# Antibody Fv mutations against a bacterial DUF6922 domain-containing protein

Target sequence: MGNSEDKLKLNKQKVFRINWNFTEKVSIPGSFKDYLWEYKDFAPLEILIKRVLQYGNFEEIKEIFELYPDETFQIALKYPDIRRGVKFWIKKWKGSTI

Starting Fv, numbered sequentially along each chain: VH: EVQLVESGGGLVQPGGSLRLSCAASGFTLSDYSMHWVRQAPGKGLEWVASIHALVSKIYYADSVKGRFTISADTSKNTAYLQMNSLRAEDTAVYYCARSGYESYDQPLAYWGQGTLVTVSS VL: DIQMTQSPSSLSASVGDRVTITCRASQSIYIDVAWYQQKPGKAPKLLIYSDDELQSGVPSRFSGSRSGTDFTLTISSLQPEDFATYYCQQEFDYPVTFGQGTKVEIK

Folding the sequences together gives this model.
Amino acid sequence: MGNSEDKLKLNKQKVFRINWNFTEKVSIPGSFKDYLWEYKDFAPLEILIKRVLQYGNFEEIKEIFELYPDETFQIALKYPDIRRGVKFWIKKWKGSTI
Amino acid sequence: EVQLVESGGGLVQPGGSLRLSCAASGFTLSDYSMHWVRQAPGKGLEWVASIHALVSKIYYADSVKGRFTISADTSKNTAYLQMNSLRAEDTAVYYCARSGYESYDQPLAYWGQGTLVTVSS
Amino acid sequence: DIQMTQSPSSLSASVGDRVTITCRASQSIYIDVAWYQQKPGKAPKLLIYSDDELQSGVPSRFSGSRSGTDFTLTISSLQPEDFATYYCQQEFDYPVTFGQGTKVEIK
Repeated sequence: MGNSEDKLKLNKQKVFRINWNFTEKVSIPGSFKDYLWEYKDFAPLEILIKRVLQYGNFEEIKEIFELYPDETFQIALKYPDIRRGVKFWIKKWKGSTI
Repeated sequence: EVQLVESGGGLVQPGGSLRLSCAASGFTLSDYSMHWVRQAPGKGLEWVASIHALVSKIYYADSVKGRFTISADTSKNTAYLQMNSLRAEDTAVYYCARSGYESYDQPLAYWGQGTLVTVSS
Repeated sequence: DIQMTQSPSSLSASVGDRVTITCRASQSIYIDVAWYQQKPGKAPKLLIYSDDELQSGVPSRFSGSRSGTDFTLTISSLQPEDFATYYCQQEFDYPVTFGQGTKVEIK
């Protein structure tokens, strides 16, 4: 398994089986609205964070961490399809705030 | 099977314009980050522009901002690079490339064959 | 902006040699790195992504590693088809940046 697309496809299958912990709907920050294409003004916090960790650039990932530090930390570690570098930075930032 | 086919290269005078096309097959273009990377003769790789149509992300290298426009036509599964105000230093082979992931913009896992743009009097 | 400084610019090696190419990031931050092979007249081909993951179809003689901001591509036993130019690329953020390339030539 050396193809990046194949590895990500397997991780997507695993993600379907992960229960959500943060189902409350929150207002979608304007900078993130394009990442939540099936929602209008509000989205469950779980998918808001997950999408920003997947599609966001470095500054956007930092922004979502600052808005929801505990939830972002838990989501970053829970999902296998979050890249290693993103997990590294979330862990590093979480250690700084504690 | 993922395929990318560039077209639209050619000889053009300084100050002229050219539109490059990247016809994609085997995947839905708007689901991935698409990139233009150029290589001047005998030189290294230089990133030019990127688009992720699904999430409305567009980025340009400083050297082309204001002169080049990247776009995508989802109905044709094709990305474009509109190049205006061309200069001699824009002479290069232009590659289109697709990210390895739908979400993450890098690495550049799939590449077309390239199309040559020559800017010369 | 993250600059990637690649060394050496070129090297000469014999079939069977162990070849090491180094790329250094300009910033002391954690990033992931990809490596590409390019033969004359051809498009680049992804070899390694996420520092050390081999792309499908890439021979196991290719490996990648990192130490801080230093990233290394190693070819354990150089083969005739490995004479090419190699590029590193940081996978962190925009602008997308490549190393300047390392040309591997037959000795």

Nothing here has been assayed: all structures and effects on binding are a model's predictions.

## Step 1: heavy L54K, heavy K57R, light F92L

In CDR-H2, heavy L54 rests on target W37, while heavy K57 contacts target Y35 and hydrogen-bonds to the target Y55 backbone. Light F92, in CDR-L3, meets target F58 and W89.

Predicted affinity increases over the starting design, making this the baseline. The pose shifts, with heavy K54 still on target W37 and light L92 retaining only target F58. Heavy R57 adds packing against target Y55, perhaps because its flat guanidinium suits aromatic rings, though no mutation can be credited separately.

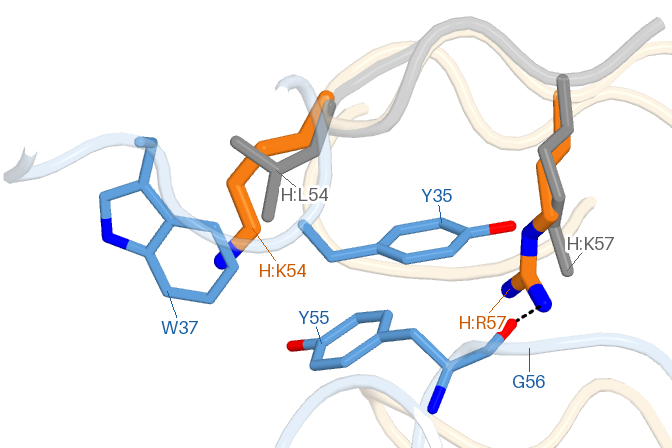
Heavy K57R and L54K beside target Y35, W37 and Y55, with old side chains gray, new ones orange and target residues blue. Each close-up shows one of several predicted models, with close polar atoms joined by dashes; the text counts only contacts that most of the models share.

## Step 2: heavy S103N, heavy Y104P, light Y30F

In CDR-H3, heavy S103 touches target Q54 and Y55. Heavy Y104 contacts target L10, Q54 and R83 and hydrogen-bonds to the backbone at target D81 and R83. Light Y30, in CDR-L1, lies against target G85, F88 and W89.

Upon these mutations, the complex is predicted to form far less readily, so the baseline stands. No reliable pose emerges. Proline may both remove an anchor and distort CDR-H3.

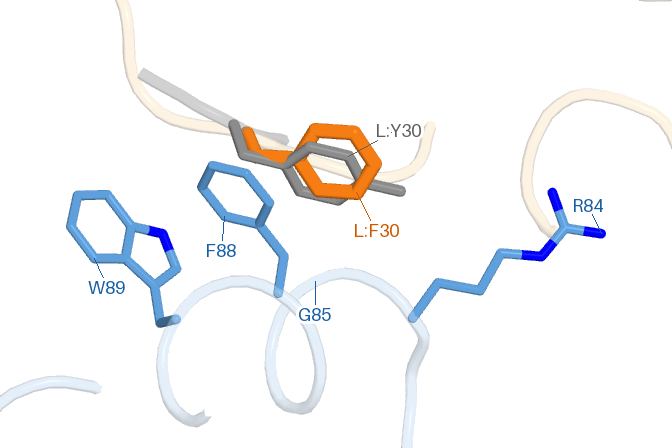
Light Y30F beside target R84, G85, F88 and W89.

## Step 3: heavy Y101I, S103T and Y110F

These all sit in CDR-H3. Heavy Y101 contacts target L8, L10 and the K9 backbone, heavy S103 meets target Q54 and Y55, and heavy Y110 hydrogen-bonds to the target D6 backbone.

The model says the mutations weaken the interface, and they are dropped. In a shifted pose, heavy T103 keeps its partners, heavy I101 holds only target L8, and heavy F110 disengages. A looser grip on the target's N-terminal stretch is the likely cost.

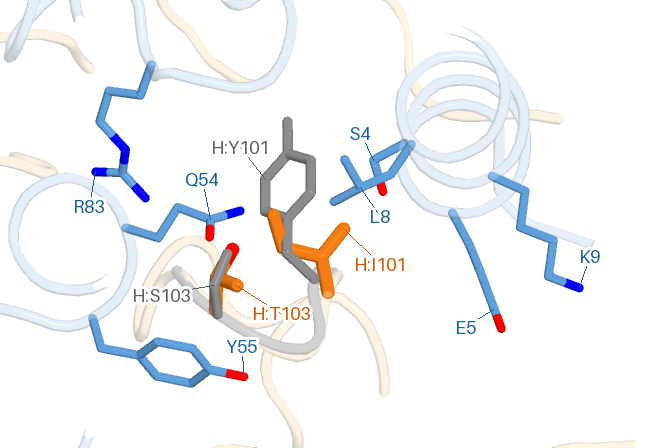
Heavy Y101I and S103T near target L8, K9, Q54 and Y55.

## Step 4: heavy K54R, heavy Y104S, light E53R

Heavy K54 leans on target W37, heavy Y104 spans target L10, Q54, D81 and R83, and light E53, in CDR-L2, grazes target K12.

With these mutations, binding would probably be severely compromised, so the baseline stays. The model cannot place the binder reliably. Serine gives up the ring's bulk, and light R53 might be repelled by the target's basic residues.

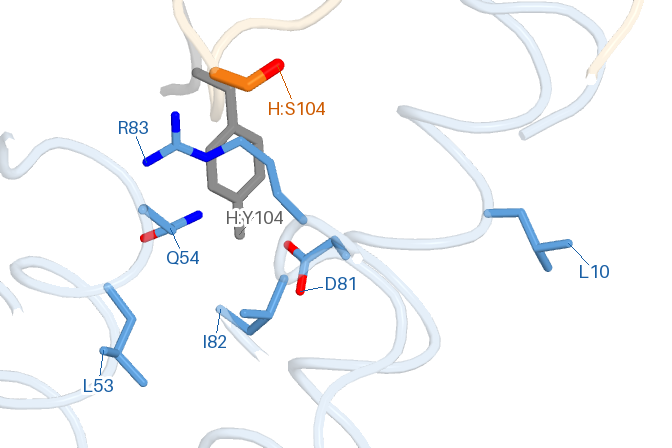
Heavy Y104S beside target L10, Q54, D81 and R83.

## Step 5: heavy K54F, Y101G and E102K

Heavy K54 contacts target W37, heavy Y101 covers target L8 and L10, and heavy E102, in CDR-H3, forms a salt bridge with target K7.

Predicted binding deteriorates sharply, and the set is discarded. As the pose moves, heavy F54 reaches target W37 and Y55, but heavy G101 has no steady partner and heavy K102 only brushes target Y55. The lost ring and reversed charge plausibly outweigh the added packing.

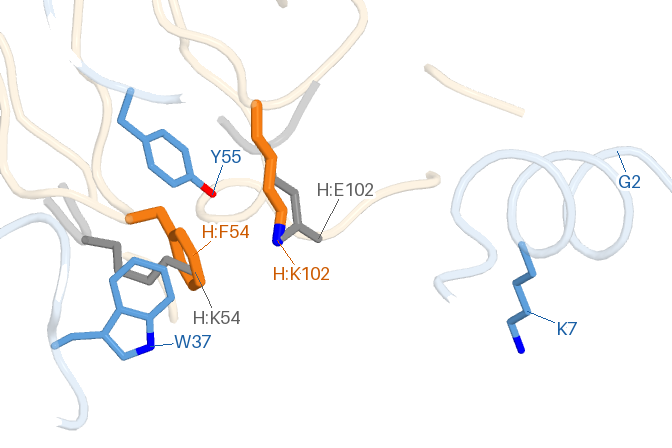
Heavy K54F and E102K with target K7, W37 and Y55.

## Step 6: light D93I

Light D93, in CDR-L3, sits against target F58.

Predicted affinity rises relative to the baseline, and the mutation is carried forward. Light I93 touches the same residue, so the gain probably comes from chemistry: a hydrocarbon suits a phenyl ring better than a carboxylate, which is costly to shield from water.

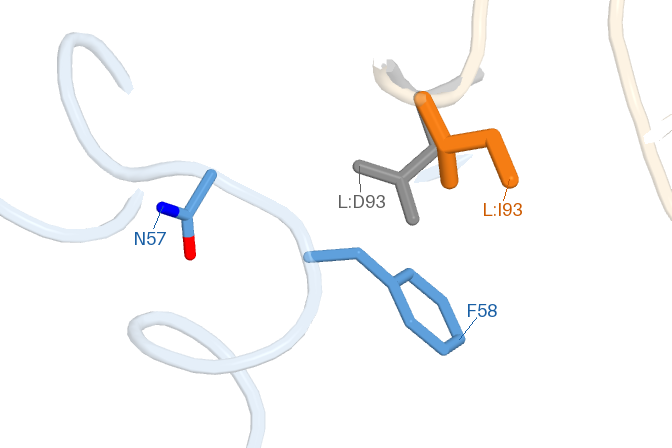
Light D93I beside target N57 and F58.

## Step 7: heavy Y104F

Heavy Y104 contacts target L10 and Q54 and hydrogen-bonds to the backbone at target D81 and R83.

Without its hydroxyl, the modelled complex forms far less readily, and tyrosine stays. Heavy F104 meets target Q54, I82 and R83, but the hydrogen bonds vanish, as does the backbone bond from heavy Q106 to target R83. In this pose, the hydroxyl appears to secure CDR-H3.

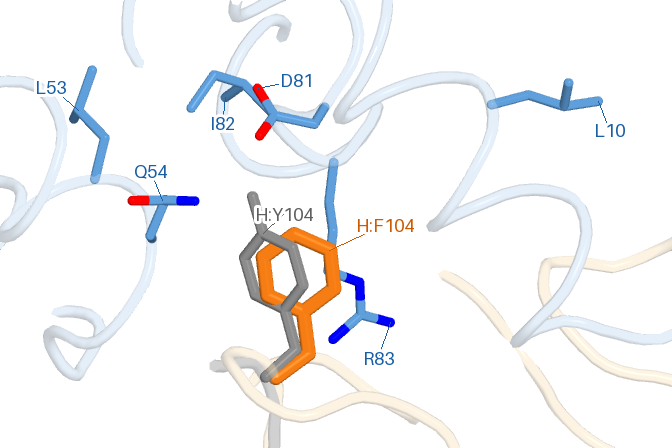
Heavy Y104F beside target Q54, D81, I82 and R83.

## Step 8: heavy S103L, heavy Y110K, light Q55L

Heavy S103 touches target Q54 and Y55, heavy Y110 bonds to the target D6 backbone, and light Q55, in CDR-L2, skims target L8.

The model says the interface weakens greatly, leaving the baseline in place. Heavy L103 loses target Q54, while heavy K110 and light L55 make only glancing contacts. Light Y30 and L92 also release target W89 and F58, respectively, suggesting that the disturbance spreads.

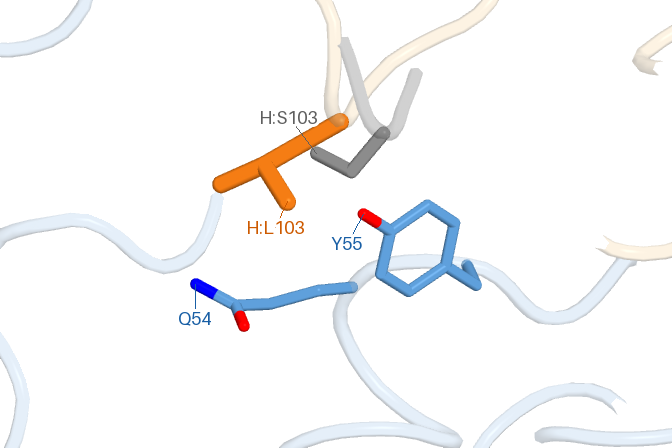
Heavy S103L beside target Q54 and Y55.

## Step 9: heavy G100P, heavy Y104F, light D51A

Heavy G100, in CDR-H3, shares a backbone hydrogen bond with target L8. Heavy Y104 bonds to the backbone at target D81 and R83, and light D51, in CDR-L2, pairs with target R84.

If these mutations were made, binding would probably suffer badly, so none is kept. The pose shifts, heavy P100 and light A51 lose contact, and heavy F104 retains only target R83. Proline lacks an amide hydrogen and restricts the backbone, which may compound the hydroxyl's loss.

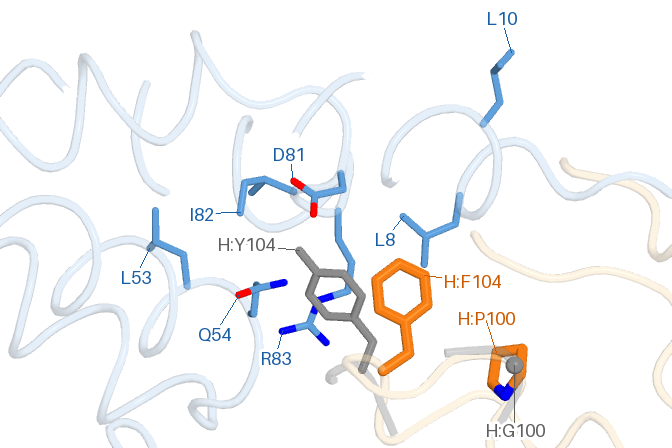
Heavy Y104F and G100P near target L8, D81 and R83.

## Step 10: heavy R98V, light D32E, light E91I

Each original residue forms a salt bridge: heavy R98 (CDR-H3) with target D6, light D32 (CDR-L1) with target R84, and light E91 (CDR-L3) with target R83.

Modelled binding deteriorates, and the baseline holds. In the altered pose, heavy V98 disengages, light E32 contacts only target G85, and light I91 hardly reaches target R83. Losing the charge pairs likely explains the decline.

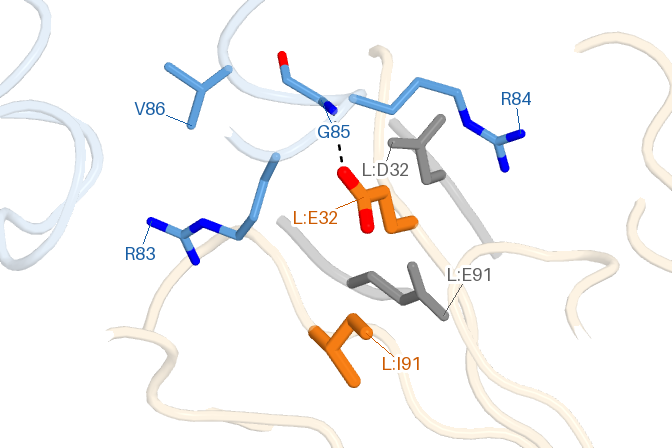
Light D32E and E91I beside target R83, R84 and G85.

## Step 11: heavy V55I, G100P and Y104F

Heavy V55, in CDR-H2, nestles among target Y35, W37 and Y55. Heavy G100 bonds to the target L8 backbone, and heavy Y104 to that of target D81 and R83.

Predicted affinity falls far below the baseline's, and the set is rejected. Heavy I55 keeps its partners despite a shifted pose, whereas heavy P100 and F104 lose their hydrogen bonds. As in step 9, CDR-H3 is the likelier culprit.

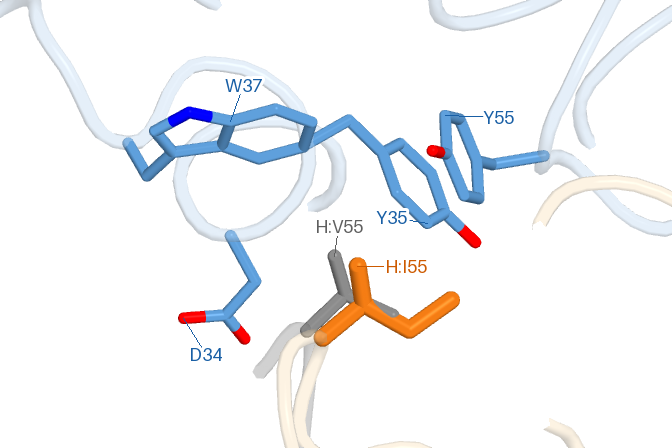
Heavy V55I among target Y35, W37 and Y55.

## Step 12: heavy V55F, heavy G100N, light Y30R

Heavy V55 contacts target Y35, W37 and Y55, and heavy G100 bonds to target L8. Light Y30 hydrogen-bonds to target R84 and covers target G85, F88 and W89.

Upon these mutations, the complex is expected to form much less readily, so nothing is retained. No dependable pose is found. The larger heavy-chain residues may crowd their sites, and light R30 could be repelled by target R84.

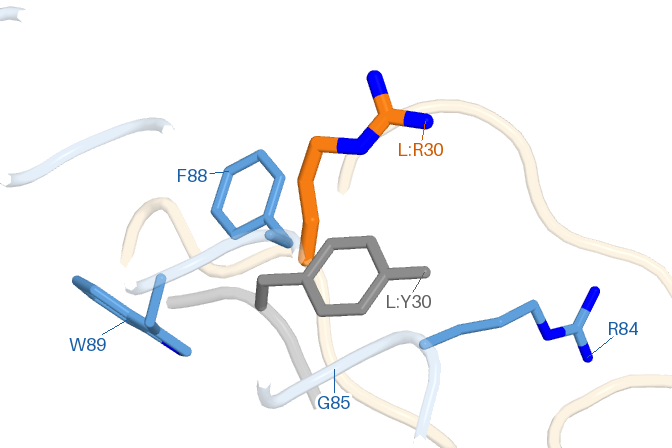
Light Y30R beside target R84, F88 and W89.

## Step 13: heavy Y104F, heavy P107I, light D51P

Heavy Y104 bonds to the backbone at target D81 and R83, heavy P107 in CDR-H3 rests on target L8, and light D51 pairs with target R84.

The model says these mutations strengthen the interface, and they enter the baseline. Local contacts do not explain it: heavy F104 and light P51 only graze the target, and heavy I107 has no steady contact. The pose shifts, however, bringing heavy V2 to target E5, heavy Y32 to target L8 and heavy R57 to the target S31 backbone. Exchanging prolines may reshape the loops so that the hydroxyl needed in step 7 becomes dispensable.

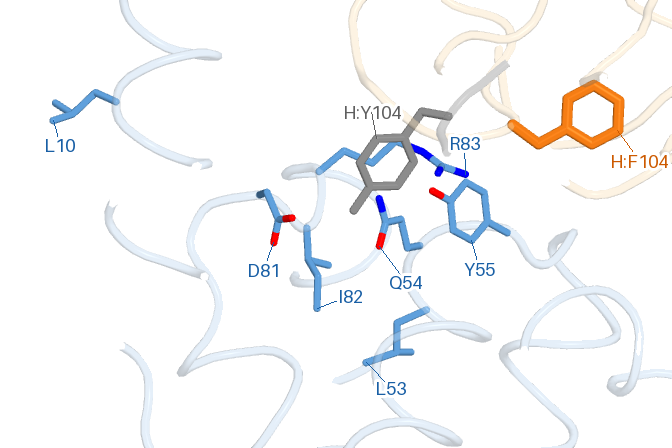
Heavy Y104F near target Q54, Y55 and R83.

## Step 14: heavy Y32F, V55P and S103T

Heavy Y32, in CDR-H1, contacts target L8. Heavy V55 meets target Y35 and Y55, and heavy S103 touches target Q54.

Binding would probably be greatly compromised by these mutations, which are set aside. Heavy T103 keeps its partner, but heavy F32 disengages and heavy P55 loses target Y55. Heavy R57 also releases target S31 and D34, possibly because proline distorts CDR-H2.

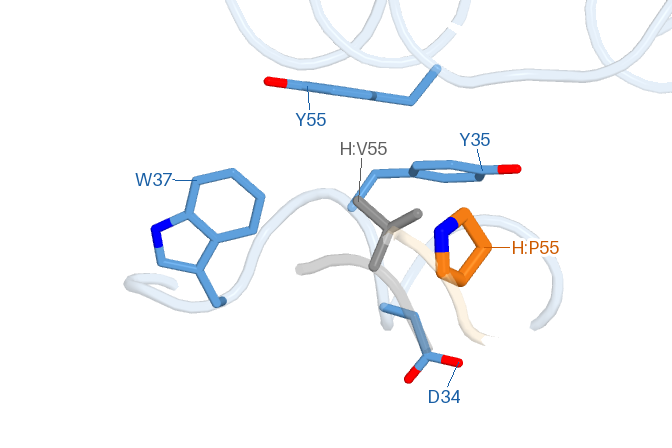
Heavy V55P near target D34, Y35 and Y55.

## Step 15: heavy Y110V, light I31Y, light L92I

Heavy Y110 hydrogen-bonds to target E5. Light I31, in CDR-L1, fits against target R84, G85 and F88, and light L92 contacts target F58 and W89.

Predicted binding worsens markedly, and the baseline remains. Light I92 keeps its partners, but light Y31 loses target G85, and heavy V110, V2 and Y32 lose hold of the target's N-terminal helix. Valine is probably too short and nonpolar to replace tyrosine there.

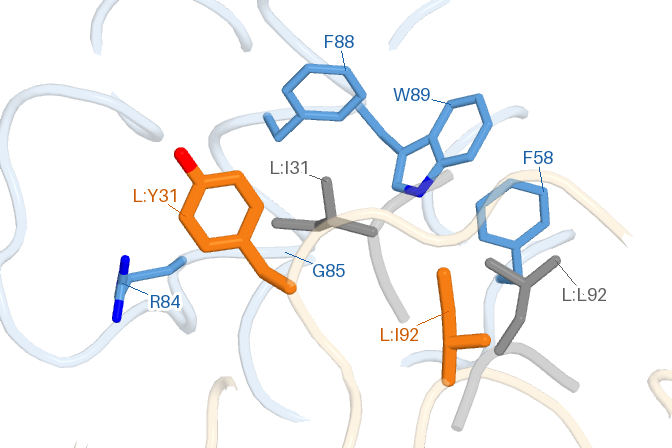
Light I31Y and L92I beside target F58, R84, F88 and W89.

## The resulting design

The best design, from step 13, carries heavy L54K, K57R, Y104F and P107I with light D51P, F92L and D93I. It is predicted to bind far better than the start, with a confidently modelled interface.

Final sequence: VH: EVQLVESGGGLVQPGGSLRLSCAASGFTLSDYSMHWVRQAPGKGLEWVASIHAKVSRIYYADSVKGRFTISADTSKNTAYLQMNSLRAEDTAVYYCARSGYESFDQILAYWGQGTLVTVSS VL: DIQMTQSPSSLSASVGDRVTITCRASQSIYIDVAWYQQKPGKAPKLLIYSPDELQSGVPSRFSGSRSGTDFTLTISSLQPEDFATYYCQQELIYPVTFGQGTKVEIK

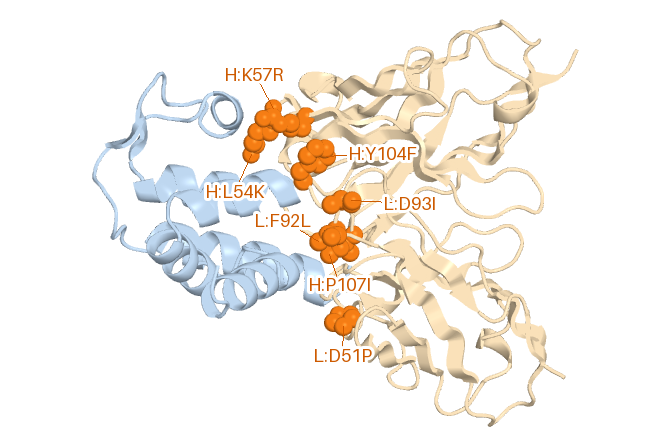
The final complex, with the target pale blue, the binder pale orange and side chains that differ from the start as orange spheres.

## What the target wants

The predictions favor nonpolar and aromatic cover for target F58, F88 and W89, supplied by light Y30, I31, L92 and I93. Isoleucine in place of aspartate at light 93 is the only gain traced to a single mutation. Around target Y35, W37 and Y55, they favor compact heavy V55 and long heavy K54 and R57, the last also pairing with target D34 and E60.

They also favor complementary charges: light D52 and E53 for target R84, heavy E102 for target K12, and heavy R98, supported by the heavy Y110 hydroxyl, for target E5.

Avoid stripping or reversing those charges, and be wary of replacing heavy V55, G100, S103 or Y110, or light Y30. Every set that changes one of these five fares worse in the model, although none is tested alone. Heavy 104 depends on context: keep tyrosine while it bonds to the target backbone, since phenylalanine is favored only alongside heavy P107I and light D51P.